# Minibinder variants against a DUF3211 domain-containing protein

The target is a DUF3211 domain-containing protein from Sulfolobaceae.

Target sequence: MEWRKIIMTNHDIDAVIKILSDPEFFIPLVLPVTKFLLNSDSRLYRCEGDIGKLPVVFQGREYVGSYNITHIIEFERPPNVSGKINIQAIENKIVITILLQNLYIIYLPLRVHISNRLNQLEKTFEEKIRLERIKRKL

Starting binder sequence: DDKKATKEEREVLLRDMKIAGETLIDLARENGLDKAIEEFEAKLLDAFKELAAGKVNKKYRKRAMKIFLDFVDKIEEAQQ

Backbone model:
Amino acid sequence: MEWRKIIMTNHDIDAVIKILSDPEFFIPLVLPVTKFLLNSDSRLYRCEGDIGKLPVVFQGREYVGSYNITHIIEFERPPNVSGKINIQAIENKIVITILLQNLYIIYLPLRVHISNRLNQLEKTFEEKIRLERIKRKL
Amino acid sequence: DDKKATKEEREVLLRDMKIAGETLIDLARENGLDKAIEEFEAKLLDAFKELAAGKVNKKYRKRAMKIFLDFVDKIEEAQQ
Repeated sequence: MEWRKIIMTNHDIDAVIKILSDPEFFIPLVLPVTKFLLNSDSRLYRCEGDIGKLPVVFQGREYVGSYNITHIIEFERPPNVSGKINIQAIENKIVITILLQNLYIIYLPLRVHISNRLNQLEKTFEEKIRLERIKRKL
Repeated sequence: DDKKATKEEREVLLRDMKIAGETLIDLARENGLDKAIEEFEAKLLDAFKELAAGKVNKKYRKRAMKIFLDFVDKIEEAQQ
């Protein structure tokens, strides 16, 4: 199961990529997260959240390159689901790709949730980046 | 695989379909999809009757998944 979203931006792309490389900022924008735990000695994080009565629990690792960010995600809830998130900056575009493997019928609401979050991120992206640039002095 | 599901397997599938269906209906209602909800509920009811009749095979599971995916597609379209 795959999503691809292209977001146009007028912001400085170096600033955008630096902000999006913060998993505590980015991951809650695309996945249902109510609790975020970052390991300060690595780019490993653990997230907990839910969709109604459906728990969502996963662990992820971030790999940051030049204009390319990759998250490798393993879900505990739903069980046996793996994910990959890629963020790529090309000129004035941010390309977000999400891949989930082995998603079960009971967790189809997670698909709907991710789709909605990507649409909301696209609509609010410029304002969210503007506020983060002020906060982070970028 | 044409093996008949046990009573326990049918009960788990029914519970899972109810939970997912209920959650998806709530999301669809947030998007004003009352007609799509009625159509989904009708298809879901027919699928529950077939489940109760005990014929849960690979063909049934594919059809059940299609009912859910068709509804998910409508919700996602409305969210755009």

All structures, and the effect of every sequence change, are inferred from computation rather than measured.

Trial 1. Calculations indicate that I19L, L27M and F68A together are neutral toward complex formation, so the starting binder remains the working design. On binder helix 1, Leu19 keeps target Leu54 and adds Lys53, while Met27 keeps target Val112 and adds Pro109. On helix 3, Ala68 still touches target Ile105 but loses Leu108. Gains and losses may cancel, though this trial cannot separate them.

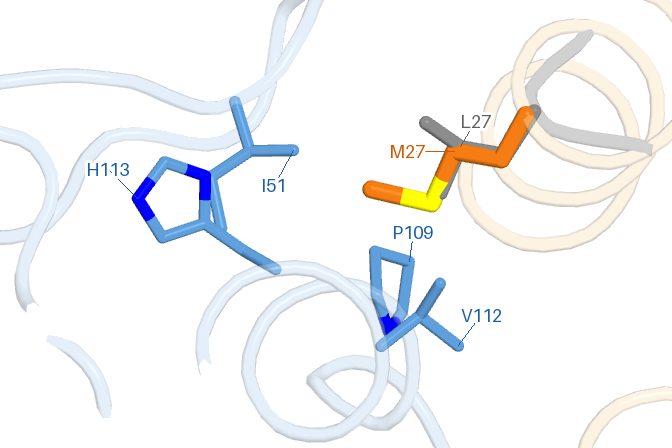
L27M beside target Ile51, Pro109, Val112 and His113, with the old side chain gray, the new one orange and target residues blue. In every panel, a dashed line is a polar contact in that particular model; a bond that most other predictions lack is treated as absent in the text.

Trial 2. Versus the working design, the K4Q variant is probably an equally good binder. Position 4 lies in a binder loop, where neither lysine nor glutamine makes lasting contact with the target. The replacement is not carried forward.

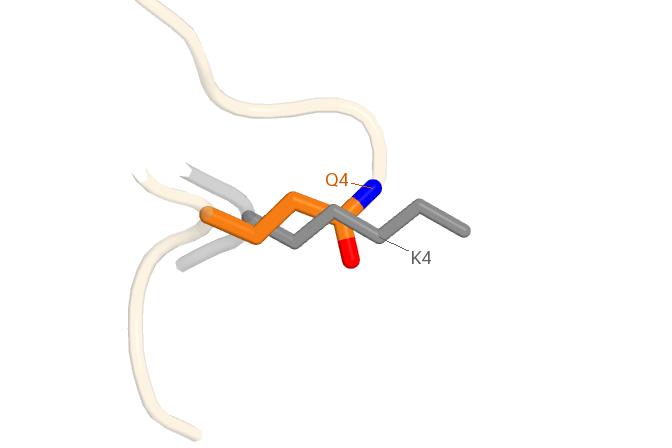
K4Q, with no target residue near enough to be drawn.

Trial 3. With L24W, L27M and Q79H, the complex is predicted to be far looser. In the working design, Leu24 rests against target Pro109 and Val112, Leu27 against Val112, and Gln79 against Asn116. The variant cannot be placed reliably on the target and is dropped. Crowding by the large tryptophan is plausible, but any of the three replacements could contribute.

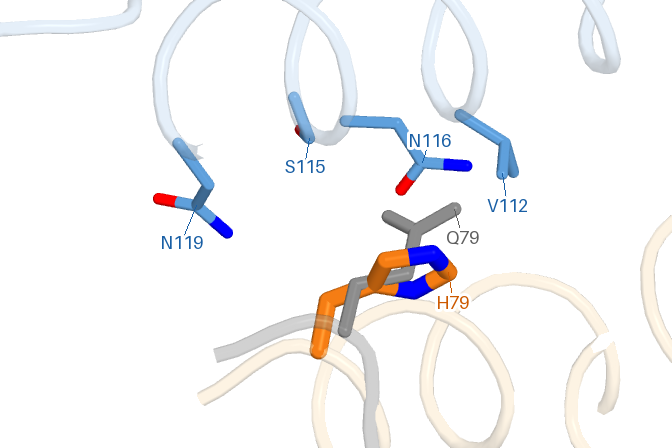
Q79H with target Val112, Ser115, Asn116 and Asn119.

Trial 4. The takeaway for I19Q is that predicted binding deteriorates. Binder Ile19 lies against target Leu54, and glutamine keeps that contact while also reaching Ile106. Both partners are hydrophobic, so the extra reach probably does not repay the cost of taking a polar amide out of water. The working design is unchanged.

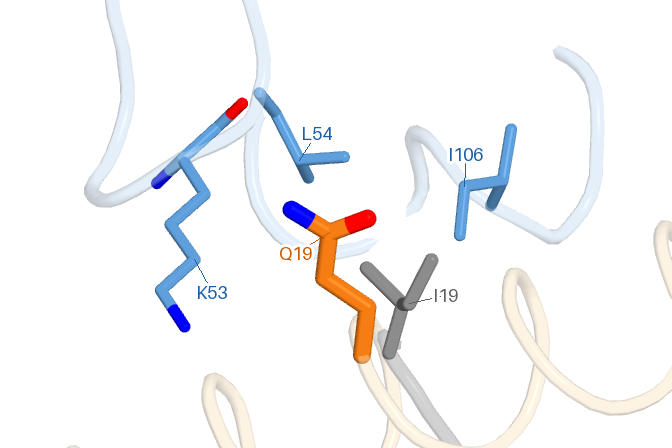
I19Q with target Lys53, Leu54 and Ile106.

Trial 5. Calculations indicate that A20N, F68D and Q79N together strongly disfavor complex formation, and none is kept. Beforehand, binder Ala20 touches target Ile106, Phe68 covers Ile105 and Leu108, and Gln79 meets Asn116. The variant has no dependable bound structure. Putting an amide and a charge against nonpolar side chains is a likely difficulty, though the individual effects are unknown.

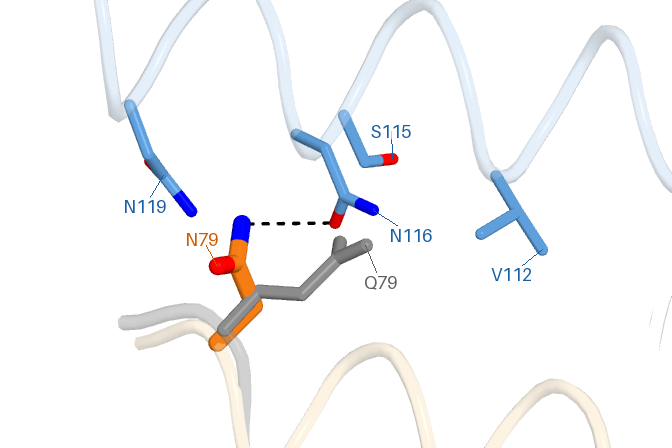
Q79N with target Val112, Ser115, Asn116 and Asn119.

Trial 6. Versus the working design, the variant with I19L, T23I and L45A is predicted to be the stronger binder. Binder Leu19 holds target Leu54 and adds Ile106. Ile23 keeps threonine's contact with target Pro109 and adds Leu54, while position 45, on helix 2, makes no stable target contact before or after. Fuller hydrophobic packing along helix 1 is a reasonable explanation, although no single replacement can take the credit. All three enter the working design.

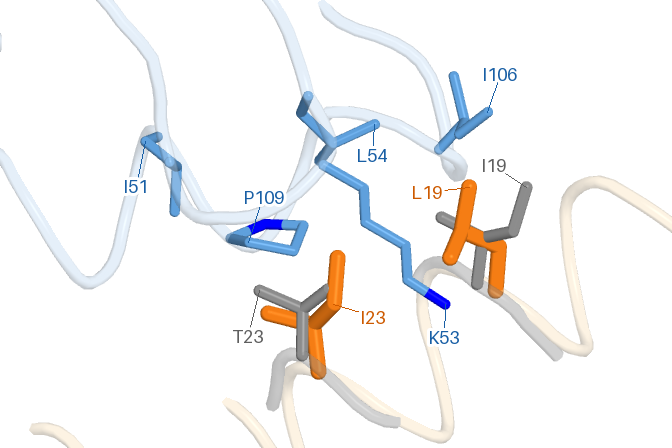
T23I and I19L with target Ile51, Lys53, Leu54, Ile106 and Pro109.

Trial 7. The complex with the binder bearing M17W, L19I and L69G is expected to be looser than with the working design. Binder residue 17 only grazes target Ile105, as methionine or as tryptophan. Returning to Ile19 gives up target Ile106, and Gly69 retains little of leucine's contact with target Leu108, which binder Met65 also loses. Thinner packing, and perhaps glycine's tendency to destabilize helices, could explain the result. The set is discarded.

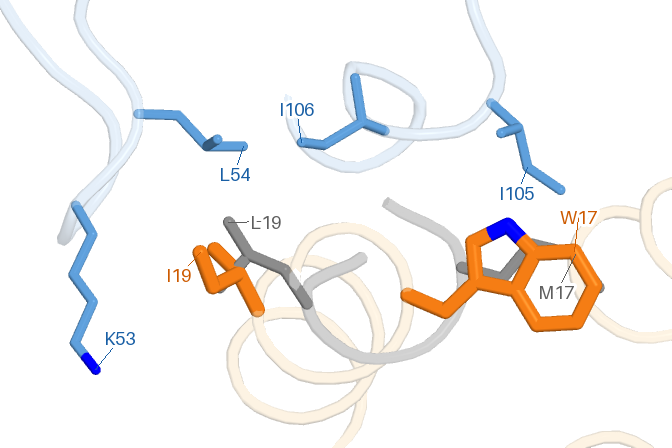
L19I and M17W with target Lys53, Leu54, Ile105 and Ile106.

Trial 8. For F68L, the takeaway is that modelled binding weakens. Binder Leu68 touches the same target residues as phenylalanine, Ile105 and Leu108, and binder Asp16 even gains a hydrogen bond to target Tyr104. The contacts therefore do not explain the decline, though the broad aromatic ring may fill the space better. Phe68 stays.

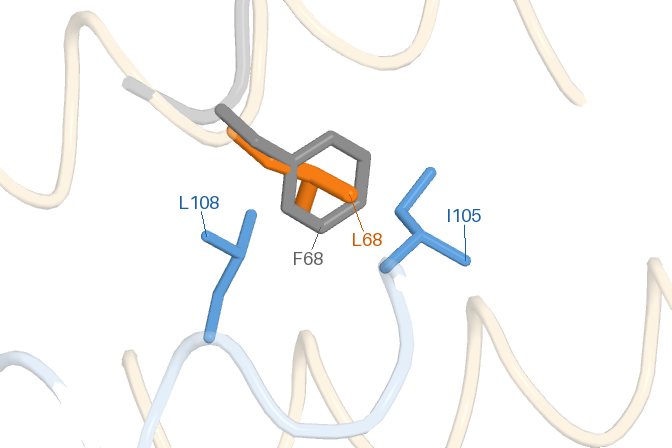
F68L with target Ile105 and Leu108.

Trial 9. Calculations indicate that E76R heavily disfavors complex formation. Glu76, on binder helix 3, lies against target Arg111 and Ser115, forming a salt bridge with the first and a hydrogen bond with the second. With arginine, no trustworthy binding arrangement emerges. Reversing the charge probably turns attraction to Arg111 into repulsion, and Glu76 is retained.

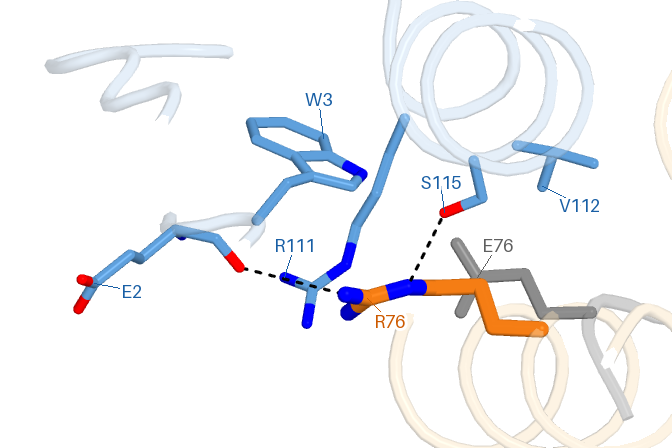
E76R with target Glu2, Trp3, Arg111, Val112 and Ser115.

Trial 10. Versus the working design, the A20M variant is predicted to be the weaker binder. Binder Ala20 now sits against target Ile105 and Ile106, and methionine extends to Leu108 and Pro109 as well. Elsewhere, binder Leu27 gains target Pro109, Ile75 gains Val112, and Gln79 gains a backbone hydrogen bond with Asn119. However, binder Met65 loses target Leu108 and Phe68 loses Ile105. The longer side chain seems to shift a close fit, so added contacts need not mean a better interface. Ala20 stays.

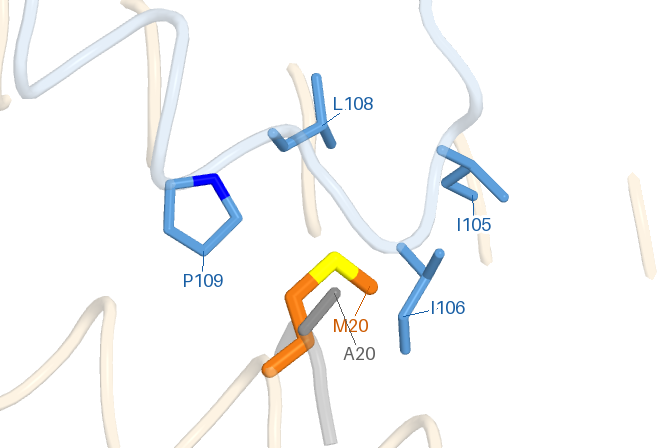
A20M with target Ile105, Ile106, Leu108 and Pro109.

Trial 11. With D16N, the complex is expected to be about as tight as with the working design. Aspartate and asparagine at this helix 1 position both lean on target Ile106. Their shapes are similar, which suggests that the negative charge matters little here. The working design keeps Asp16.

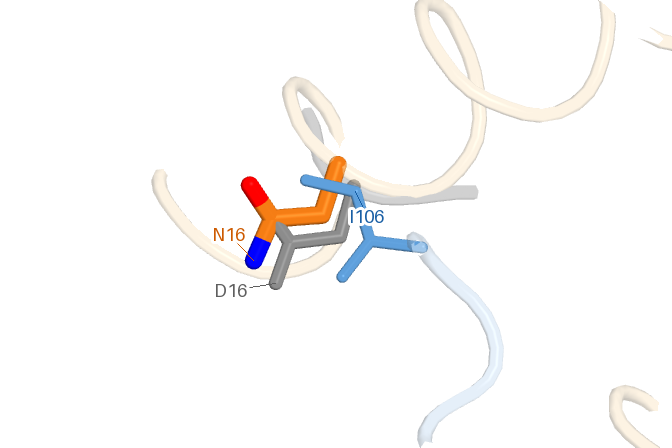
D16N with target Ile106.

Trial 12. The takeaway for A20L, L27I and D73W is that predicted binding declines, and the set is dropped. Binder Leu20 adds target Leu108 and Pro109 to alanine's contacts, and Ile27 stays on Val112. Trp73 only brushes target Arg111, with which aspartate forms a salt bridge. Binder Met65 and Phe68 both lose target Leu108, and Glu76 loses its packing against Arg111. Crowding at position 20 and the missing salt bridge are both possible causes.

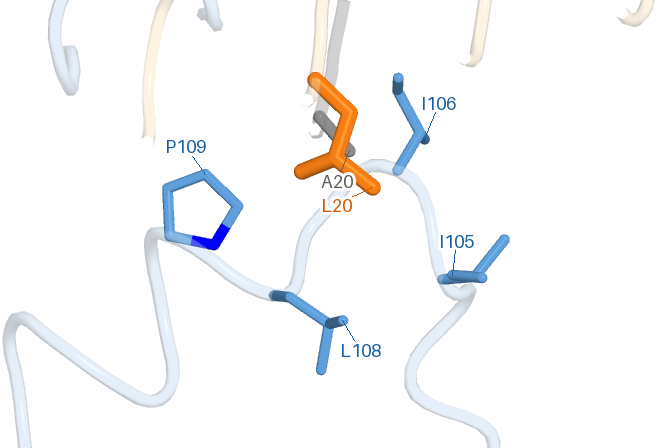
A20L with target Ile105, Ile106, Leu108 and Pro109.

Trial 13. Calculations indicate that A20L alone strongly disfavors complex formation. Binder Leu20 touches target Pro109 in place of Ile105 and Ile106. Binder Met65 and Phe68 again lose target Leu108, while Gln79 gains a backbone hydrogen bond with Asn119. As with methionine, bulk here appears to disturb the packing of helix 3, and Ala20 is retained. The penalty is larger than in trial 12, where Leu20 keeps both target isoleucines, but how the accompanying replacements soften it is unclear.

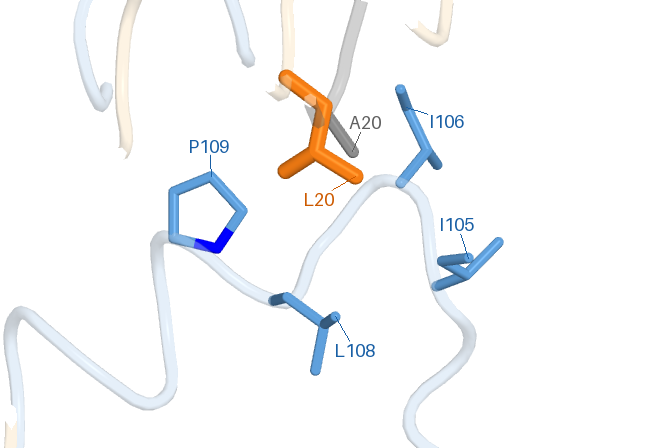
A20L as a single replacement, with target Ile105, Ile106, Leu108 and Pro109.

Trial 14. Versus the working design, the L24W variant is predicted to be a much weaker binder. Binder Leu24 fits against target Pro109, whereas the tryptophan variant finds no convincing position on the target. The indole ring is probably too large for the space. This replacement alone could account for the outcome of trial 3, and Leu24 stays.

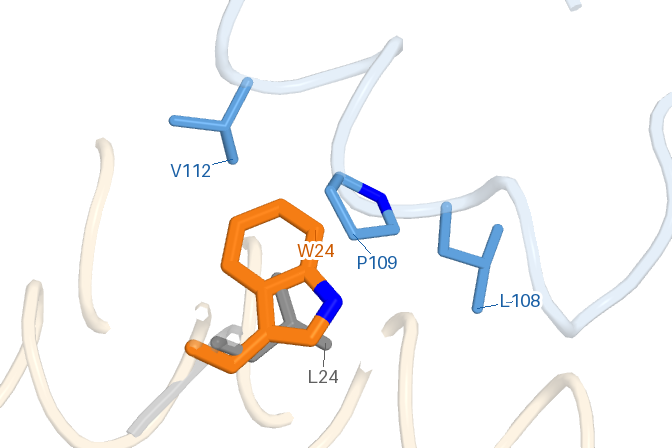
L24W with target Leu108, Pro109 and Val112.

Trial 15. The complex with the binder bearing D16F, I23E and L24S is expected to be far looser. In the working design, Asp16 touches target Ile106, Ile23 spans Leu54 and Pro109, and Leu24 meets Pro109. The variant's placement is too uncertain to assign contacts. A charge and a small polar group probably suit this hydrophobic patch poorly, though Phe16 may also contribute. None is kept.

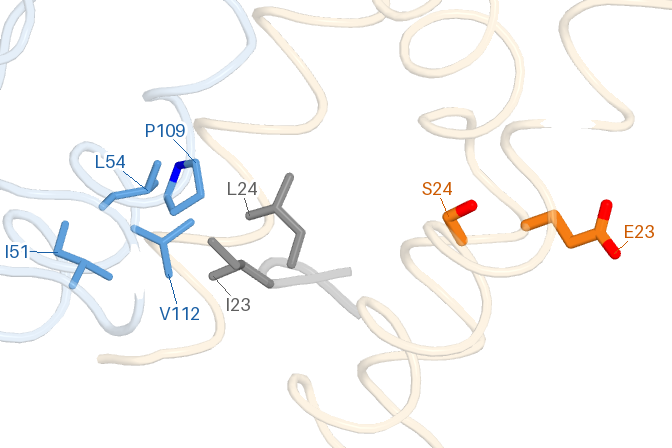
I23E and L24S, with the variant overlaid on the working design's pose, beside target Ile51, Leu54, Pro109 and Val112.

Trial 16. For E76Y, the takeaway is that predicted binding deteriorates sharply. Binder Tyr76 still lies against target Arg111 and Ser115, but makes neither glutamate's salt bridge nor its hydrogen bond. The neighboring bridge from binder Asp73 to Arg111 disappears too. Together with trial 9, this suggests that the site needs the carboxylate and that packing is no substitute. Glu76 stays.

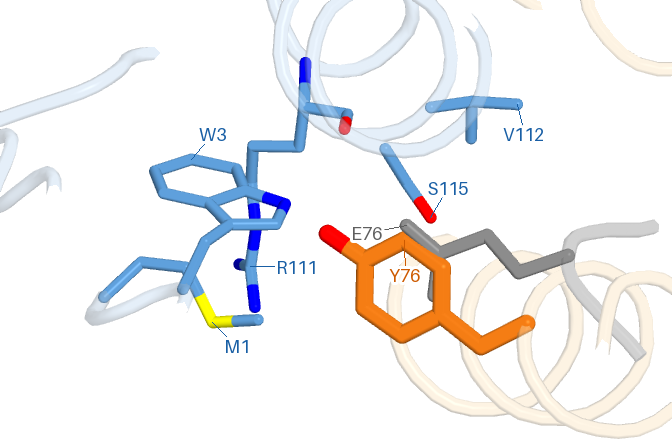
E76Y with target Met1, Trp3, Arg111, Val112 and Ser115.

Trial 17. Calculations indicate that K4Q, made on the present working design, favors complex formation, and it is carried forward. Neither residue at this binder loop position has a persistent target contact, and the same replacement is neutral in trial 2. The contacts do not explain the gain, which could reflect an indirect effect or variability in the prediction.

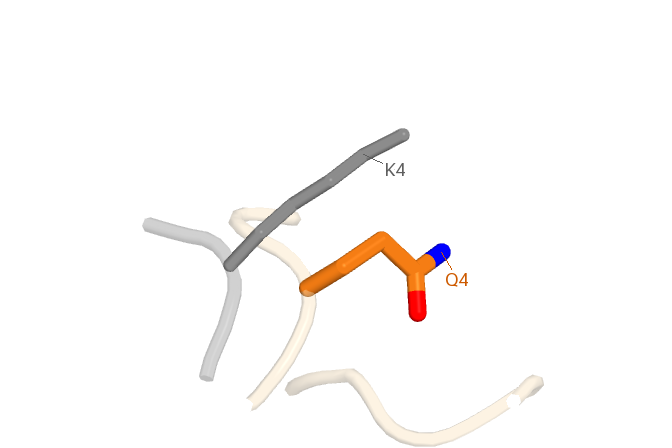
K4Q, with no target residue close enough to appear.

Trial 18. Versus the working design, the L27M variant is predicted to be the stronger binder. Binder Met27 keeps leucine's contact with target Val112 and also reaches Pro109, while binder Leu24 and Val72 both gain target Leu108. The flexible, unbranched side chain may let both helices settle more closely. In trials 1 and 3, other replacements may have masked such a benefit. Met27 joins the working design.

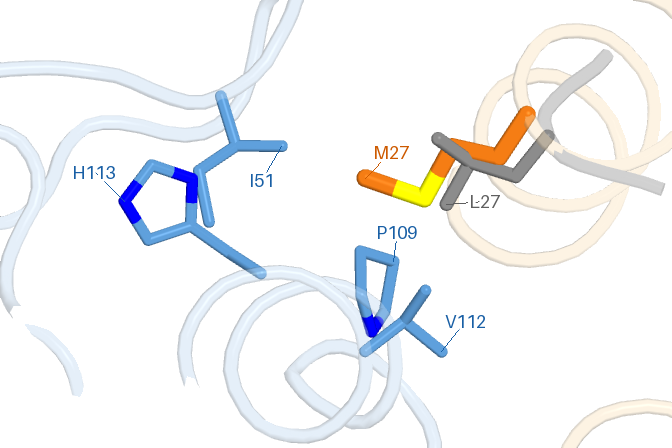
L27M with target Ile51, Pro109, Val112 and His113.

The best design of the series carries K4Q, I19L, T23I, L27M and L45A. It is predicted to bind far better than the starting design, and its interface is modelled with confidence.

Final binder sequence: DDKQATKEEREVLLRDMKLAGEILIDMARENGLDKAIEEFEAKLADAFKELAAGKVNKKYRKRAMKIFLDFVDKIEEAQQ

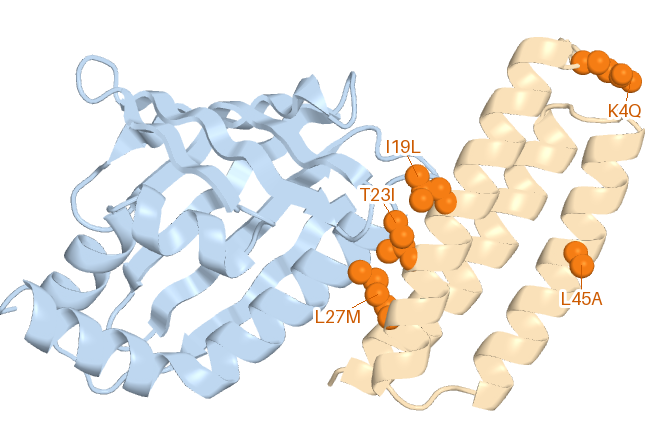
The whole final complex, with the target pale blue, the binder pale orange and side chains that differ from the start as orange spheres.

The predictions favor a binder that covers the target's hydrophobic patch with closely sized nonpolar side chains from two helices. On helix 1, Leu19 and Ile23 meet target Leu54, and Ile23, Leu24 and Met27 surround target Pro109, with Met27 also on Val112. Binder position 20 does best as a small alanine against target Ile105 and Ile106. On helix 3, aromatic Phe68 is preferred to leucine over target Ile105 and Leu108. Binder Met65, Leu69 and Val72 complete this face, though none is varied alone.

At the polar edge, the predictions favor acidic side chains facing target Arg111. The evidence is clearest for binder Glu76, which also hydrogen-bonds to target Ser115, while Asp73 supplies a neighboring salt bridge. Binder position 16 accepts aspartate or asparagine. The predictions argue against extra bulk at binder position 20, tryptophan at 24, polar or charged groups within the hydrophobic face, and loss of the carboxylate at 76.